# Mutating a minibinder against a DUF2753 family protein

The target is a DUF2753 family protein from Thalassomonas.

Target sequence: MALWQDLLGNGNRCFDNKDYLQAEYYFQQAQACLDELWTHDGKNSRLLTAWITASHNLAALFEYQGNPELALSYLQLPHQRVLAISQDQEYDEDMRLIAQNALRLTLRALLEFAQKYPICQSCLKQLTDLQALIEQDSPRLH

Starting binder: MRFAFKKYILEFILEFLEELKENNGDDDVDDDIEFVEDILEGGSSVSDEDFDKILDLLLYVLSS

The two are predicted to dock like this:
Amino acid sequence: MALWQDLLGNGNRCFDNKDYLQAEYYFQQAQACLDELWTHDGKNSRLLTAWITASHNLAALFEYQGNPELALSYLQLPHQRVLAISQDQEYDEDMRLIAQNALRLTLRALLEFAQKYPICQSCLKQLTDLQALIEQDSPRLH
Amino acid sequence: MRFAFKKYILEFILEFLEELKENNGDDDVDDDIEFVEDILEGGSSVSDEDFDKILDLLLYVLSS
């Protein structure tokens, strides 16, 4: 089992036991581990998927502890990353497709957050404009 | 409340699996749908094994 998997598991256990400082530590260590691995394997979609999940775990932790501003930043970071990958021709078609599909997830997380907490009007417009654009380009499944 | 961030992730996975089942009639998807539905309904902590399976399902969905 990889080190980042152990770190995420430890974070989940700490959260369930209400040890939120330790949960934060483990989730942040998991993110750092995944970022380091990404510098050496930046076409590994499993690393990207795990990194998004780690960021969303941190967002949930900060929201649960009453820090919605910090929670928002941990939702925005993966959204900005997959948006950038989806538009970057240096990535191959498979990775751009994964990033495109991941936008549906990161956008959903941000829109659900925005229903609970006020966010800036221009930020909300950008999210709703992207949602409308994605809905025009209906996904195709085989 | 329990680890709420998983609800929208699980719903995202489930929506894809249900759409795949409707389009292809794939019986292999039924076990994965049941797995995700059980976690959504349980409200309890998720084991390391279940969490890893959720990550693998999420990667499958994102890669499709």

All structures and binding outcomes here are computational estimates, and none has been measured.

## The opening strand and the helices

Would you expect Phe3Tyr, Lys6Gln, Leu55Met and Leu62Phe to loosen the starting binder's hold?

Result: No, the predicted hold tightens, and this mutant becomes the baseline. Gln6 hydrogen-bonds to target Asn57, where lysine had no steady partner. In the third helix, Phe62 extends leucine's reach to target Thr49 and Leu105, and Met55 trades target Trp4 for Thr49 and Ala50. Tyr3 keeps only target Phe15. No single mutation can take the credit.

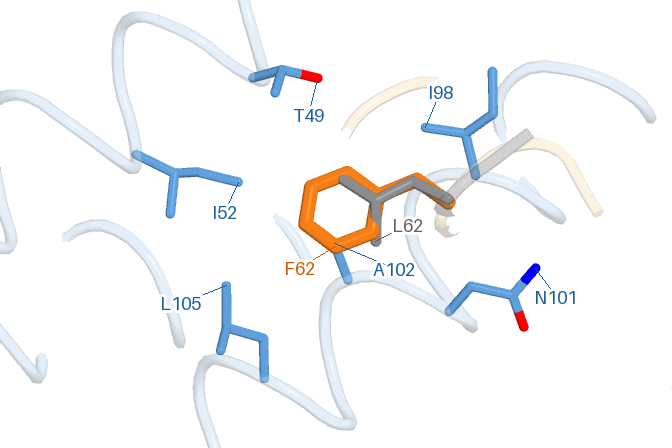
Leu62Phe near target Thr49, Asn101, Ala102 and Leu105, with the old side chain gray, the new one orange and target residues blue. Dashes in these pictures mark polar contacts in a single prediction; the text counts only contacts that most of the models share.

Does the Glu15Val, Phe62Ile mutant retain less affinity than the baseline?

Result: Yes, far less is predicted. Valine cannot keep the first helix's salt bridge from Glu15 to target Arg108, and Ile62 leaves target Thr49 and Leu105. Either loss could matter.

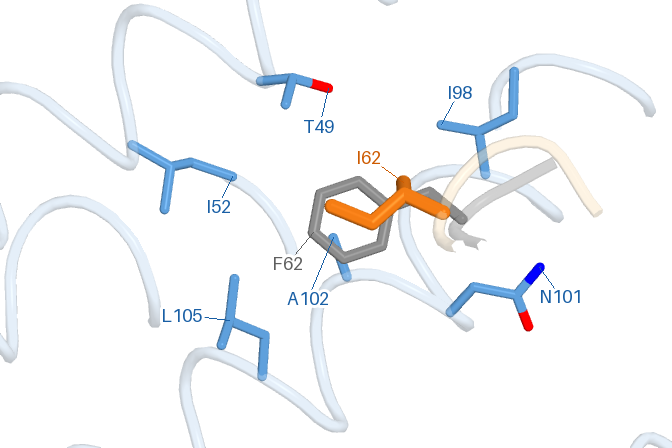
Phe62Ile among target Thr49, Ile98, Ala102 and Leu105.

I only have budget for mutants that improve binding. Does Phe5Val with Glu19Thr qualify?

Result: It doesn't; predicted binding is about flat. The smaller Val5 only grazes target Thr53, which the loop's phenylalanine rested against, and Thr19 gives up an already faint contact. Neither original side chain seems essential.

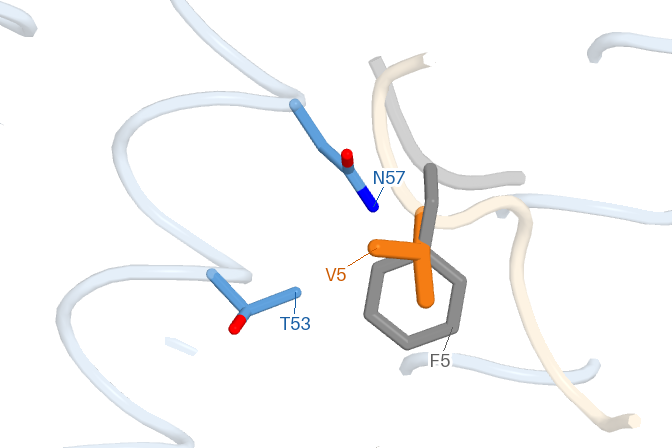
Phe5Val beside target Thr53 and Asn57.

Judge the Tyr8Phe, Asp52Trp mutant: does binding drop?

Result: No, it is predicted to hold roughly steady. Phe8 loses the hydrogen bond to target His56 but still lies against His56, Leu105 and Ala109, suggesting that the ring matters more than the hydroxyl. Trp52 replaces a hydrogen bond to target Gln5 with packing on Trp4, Gln5 and Leu8.

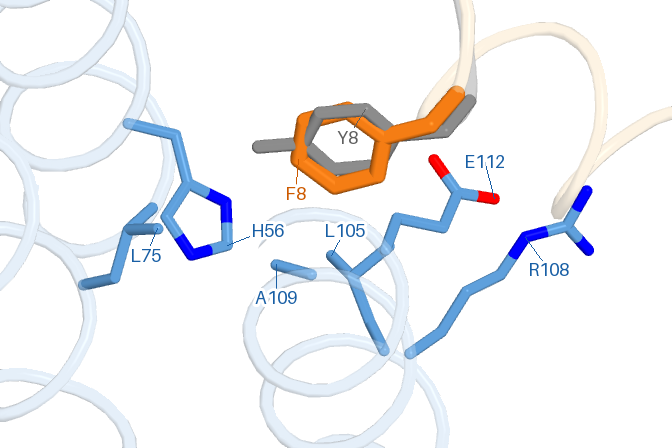
Tyr8Phe against target His56, Leu105 and Ala109.

## The N-terminus and the first helix

Would you expect Met1Ser and Glu15His to loosen the hold?

Result: Yes, the predicted hold loosens greatly. Position 1 only brushes target Asp16 either way, while His15, lacking a negative charge, forfeits the salt bridge to target Arg108. Two poor mutants now share that loss, making it the likelier cause.

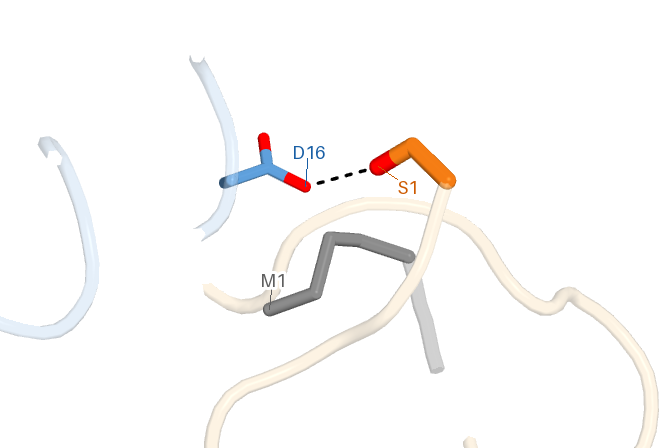
Met1Ser near target Asp16, with the old binder laid onto the new pose.

Does the Met1Val, Phe16Tyr mutant retain less affinity than the baseline?

Result: Yes, the model predicts less. Val1 stays peripheral. The more polar Tyr16 leaves target Leu141 and merely skims Arg140, and binder Leu58 slips off target Leu105. Lost hydrophobic packing may be responsible.

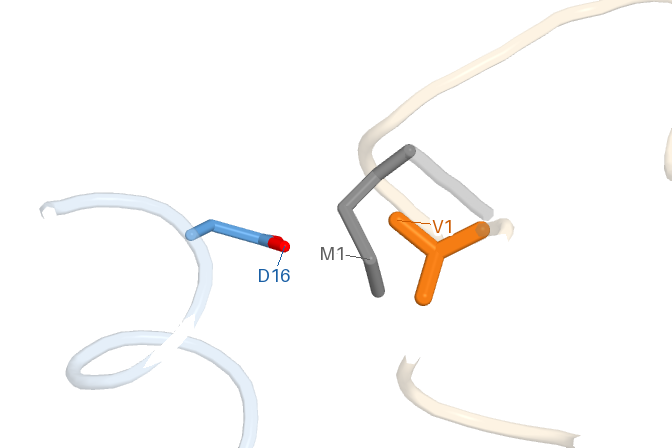
Met1Val near target Asp16.

## The third helix and its neighbors

Does Phe51Trp with Met55Ser, Asp56Gln and Leu58Asn earn a place in a budget reserved for better binders?

Result: It doesn't; predicted binding falls sharply, and the model cannot place the binder reliably. In the baseline, Phe51, Met55 and Leu58 cover a target patch including Leu8, Thr49, Thr53 and Leu105, while Asp56 pairs with target Arg46. Making that face polar and removing the charge probably costs too much, though the mutations cannot be separated.

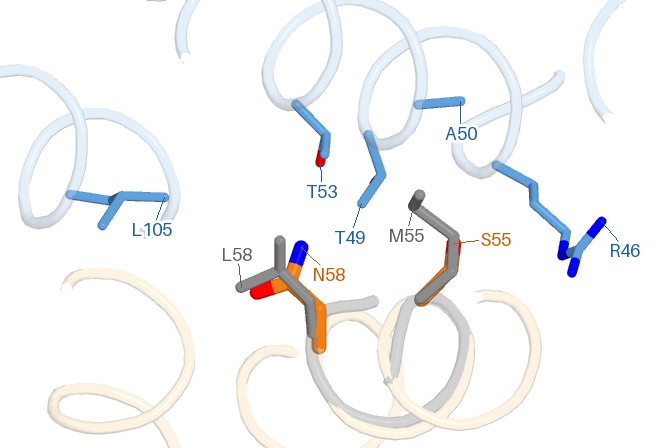
Met55Ser and Leu58Asn laid onto the earlier design's pose, near target Thr49, Ala50, Thr53 and Leu105.

Judge Ala4Tyr, Tyr8His, Phe16Leu and Leu59Asn together: does binding drop?

Result: No, the prediction barely moves. Tyr4 adds a hydrogen bond to target Asp16. His8 keeps the bond to target His56 but loses Leu105, and Leu16 moves from target Leu141 to Arg104. Asn59 exchanges packing for hydrogen bonds to target Ser45 and Thr49. Gains and losses may cancel.

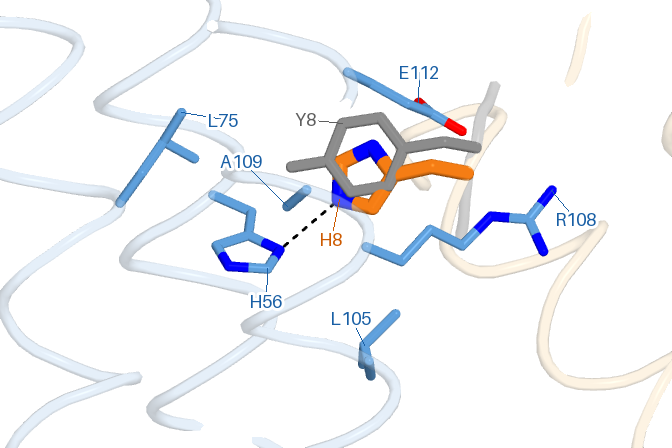
Tyr8His near target His56, Leu105 and Ala109.

Would you expect Phe12Ile and Phe62Met to loosen the hold?

Result: No, the modelled hold is about unchanged. Ile12 keeps phenylalanine's contacts with target Arg104 and Leu105 and adds Arg108. Flexible Met62 reproduces the ring's packing on target Thr49, Asn101, Ala102 and Leu105. Neither position appears to require an aromatic residue.

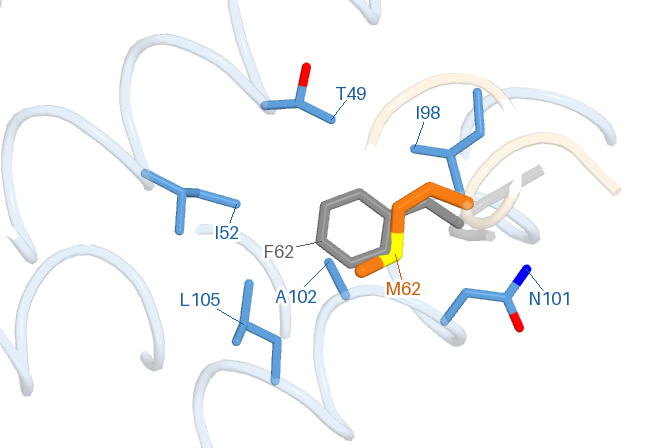
Phe62Met among target Thr49, Asn101, Ala102 and Leu105.

Does the Leu59Glu, Phe62Leu mutant retain less affinity than the baseline?

Result: No, its predicted affinity is about the same. Glu59 turns packing against target Ser45 and Arg46 into a hydrogen bond and a salt bridge, which suits these polar neighbors. Leu62 loses target Thr49 and Leu105, so either that reach is dispensable or the glutamate compensates.

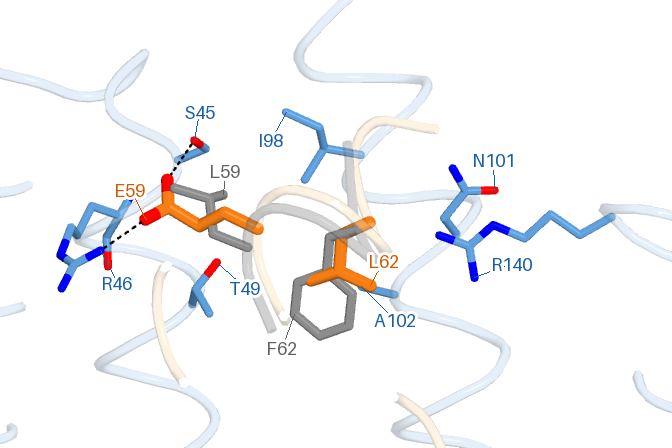
Phe62Leu and Leu59Glu near target Ser45, Arg46, Thr49, Asn101 and Ala102.

My budget covers only improvements. Does Leu20Arg with Ser63Phe qualify?

Result: It doesn't; computed binding goes down steeply. Arg20, in the first helix, abandons leucine's contact with target Leu141, and binder Phe16 loses it too. Phe63 settles on target Ile98, which serine only brushed. A charge may disrupt the hydrophobic patch, or the new ring may fit poorly.

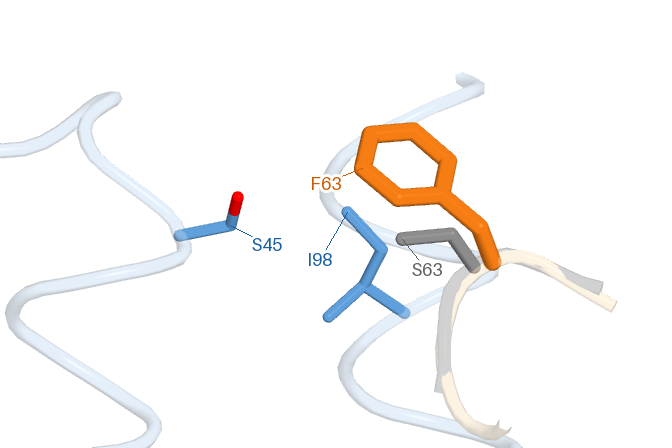
Ser63Phe near target Ser45 and Ile98.

Judge the Gln6Ser, Phe62Asn mutant: does binding drop?

Result: Yes, the predicted drop is large, and no trustworthy bound arrangement emerges. Serine may be too short for glutamine's bond to target Asn57, and polar asparagine is probably a poor partner for target Ala102 and Leu105.

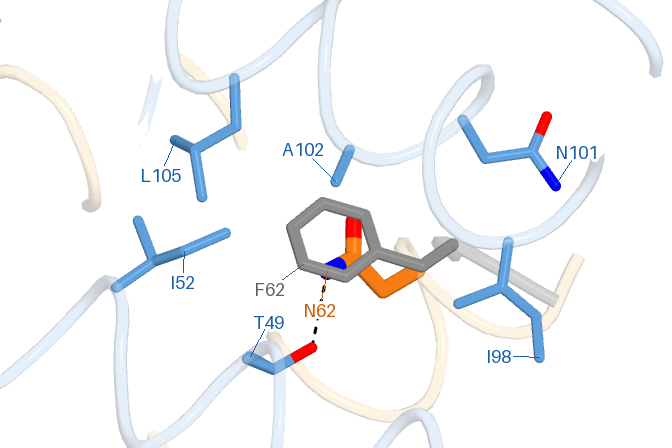
Phe62Asn near target Thr49, Asn101, Ala102 and Leu105.

Would you expect Leu59Tyr and Phe62Tyr to loosen the hold?

Result: Yes, it loosens in the model. Tyr59 adds a hydrogen bond to target Ser45, and Tyr62 keeps most of phenylalanine's packing. Far away, however, binder Ala4 and Gln6 lose their bonds to target Asn57. The local contacts do not explain the decline.

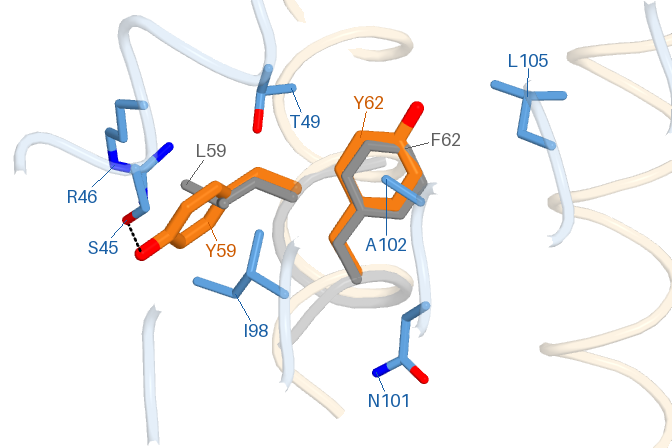
Phe62Tyr and Leu59Tyr near target Ser45, Arg46, Thr49, Ala102 and Leu105.

## The strand and the surrounding helical contacts

Does the Ala4Arg, Asn24Tyr mutant retain less affinity than the baseline?

Result: No, it is predicted to hold more, and it becomes the new baseline. Arg4 keeps the strand's backbone bond to target Asn57, while its long, positive side chain hydrogen-bonds to target Asn12, lies against Phe15 and forms a salt bridge with Asp16. Position 24 stays clear of the target, so arginine is the likelier contributor, although it is not tested alone.

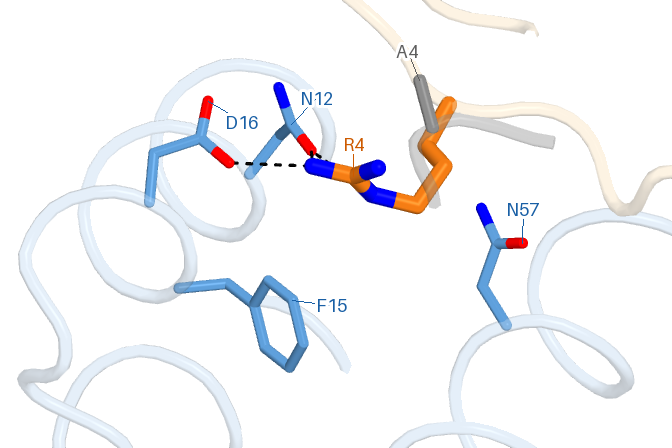
Ala4Arg among target Asn12, Phe15, Asp16 and Asn57.

If I pay only for better binding, does Phe12Tyr with Phe62Val qualify?

Result: It doesn't; expected binding stays about level. Tyr12 keeps its packing and adds a hydrogen bond to the backbone of target Asn101. Val62 retreats to target Ile98 and Ala102, much as isoleucine did. That earlier mutant's decline therefore looks more attributable to Glu15Val.

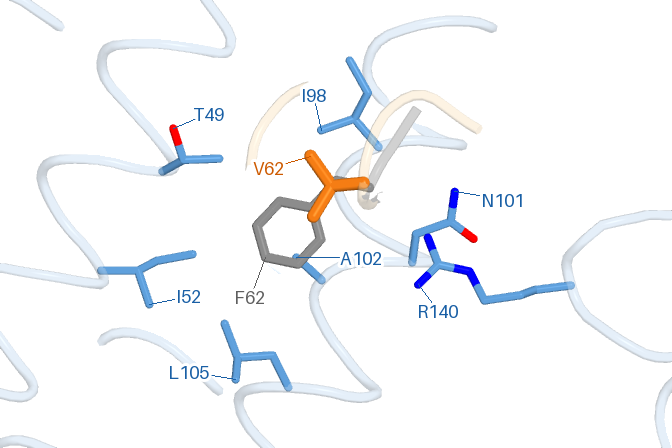
Phe62Val near target Ile98, Asn101 and Ala102.

Judge the Phe12Trp, Leu59Val mutant: does binding drop?

Result: No, predicted binding stays about the same. Trp12 retains target Arg104 and Leu105 and extends to Arg140, while Val59 keeps target Arg46 and trades Ser45 for Thr49. Both positions seem to accept a range of sizes.

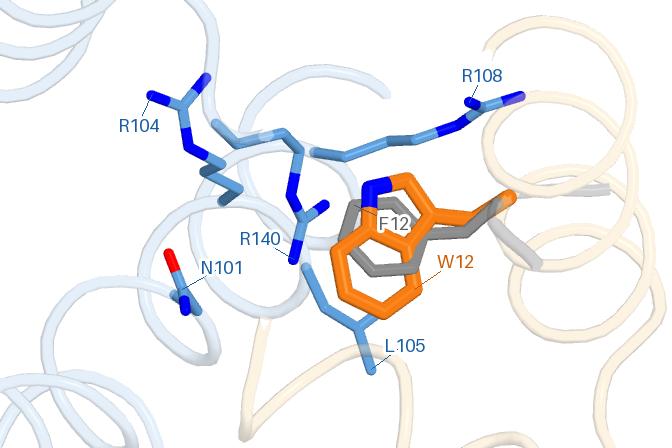
Phe12Trp beside target Arg104, Leu105 and Arg140.

Would you expect Arg2Met, Gln6Leu, Asp52Ser and Leu58Thr to loosen the hold?

Result: Yes, the predicted hold is much looser, and the binder shifts on the target. Met2 loses the backbone bond to target Asn12, Leu6 cannot replace glutamine's bond to target Asn57, and Ser52 drops the salt bridge to target Arg46. Thr58 still touches target Thr49. The polar losses plausibly add up.

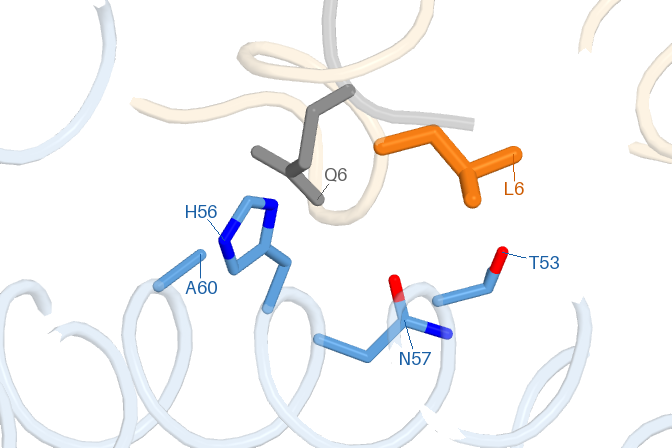
Gln6Leu near target Thr53, His56 and Asn57.

Does the Ile9Thr, Glu15Asp mutant retain less affinity than the baseline?

Result: No, the model gives it more, and both mutations join the baseline. Asp15 preserves the salt bridge to target Arg108 with a shorter side chain. Thr9 keeps target Leu105 but releases Thr53, and binder Tyr8 gains packing on target Arg108 and Glu112. The smaller residues may let the helix sit closer, despite bringing binder Glu11 near the like-charged target Glu112.

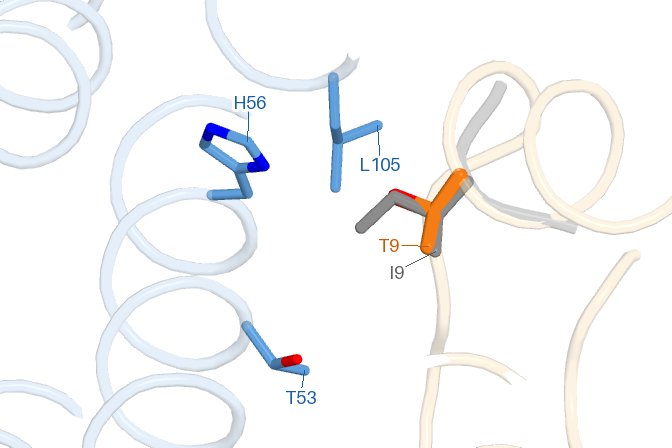
Ile9Thr near target Thr53, His56 and Leu105.

On the same budget, does Tyr3Phe with Gln6Tyr, Asp15Ser and Leu59Val qualify?

Result: It doesn't; predicted binding goes down. Phe3 keeps tyrosine's contacts, and Val59 packs as it did in the earlier neutral mutant. Tyr6 spreads to target Ala60, Leu75 and Ala109 but loses the Asn57 bond, while binder Tyr8 leaves target His56 and Leu105. Ser15 surrenders the salt bridge to target Arg108. Positions 6 and 15 are the likelier culprits.

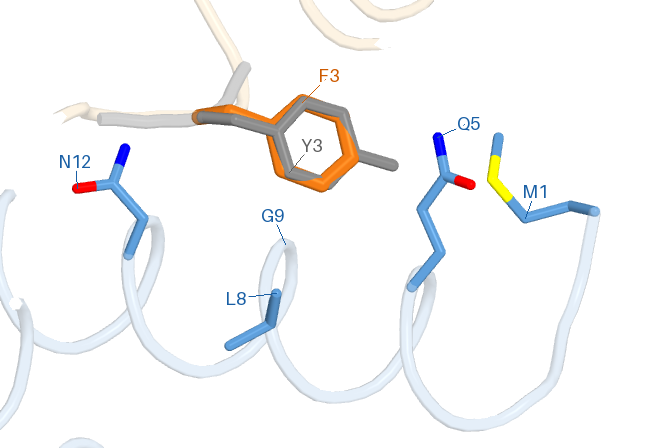
Tyr3Phe beside target Gln5, Leu8 and Gly9.

## What the target wants

The best design carries Phe3Tyr, Ala4Arg, Lys6Gln, Ile9Thr, Glu15Asp, Asn24Tyr, Leu55Met and Leu62Phe. Its interface is modelled with confidence, and it is predicted to bind far better than the starting binder.

Final binder: MRYRFQKYTLEFILDFLEELKENYGDDDVDDDIEFVEDILEGGSSVSDEDFDKIMDLLLYVFSS

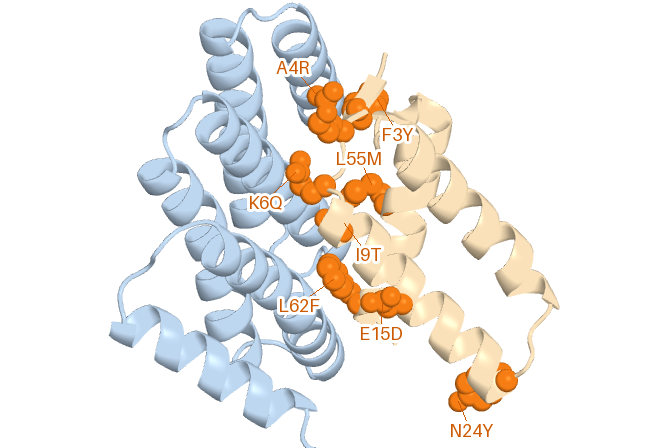
The final complex, with the target pale blue, the binder pale orange and side chains that differ from the start as orange spheres.

The predictions favor an acid at binder position 15, facing target Arg108: every mutant without one fares worse. They also favor Arg4 against target Asn12, Phe15 and Asp16, and Gln6 reaching target Asn57. Because mutations always come in groups, these preferences are inferences.

Around target His56 and Leu105, the favored arrangement is a ring at binder position 8, a small threonine at 9 and a bulky, largely nonpolar side chain at 12. The third helix does best with hydrophobic residues at 51, 55, 58 and 62, and with Asp56 beside target Arg46. Position 62 accepts several nonpolar shapes, position 59 tolerates polar and nonpolar residues, and Asp52 can give way to tryptophan.

The predictions argue against removing the charge at 15, replacing Gln6, or putting small polar residues at 55, 58 or 62. The pairings Met1Val with Phe16Tyr, Leu20Arg with Ser63Phe, and Leu59Tyr with Phe62Tyr are also best avoided.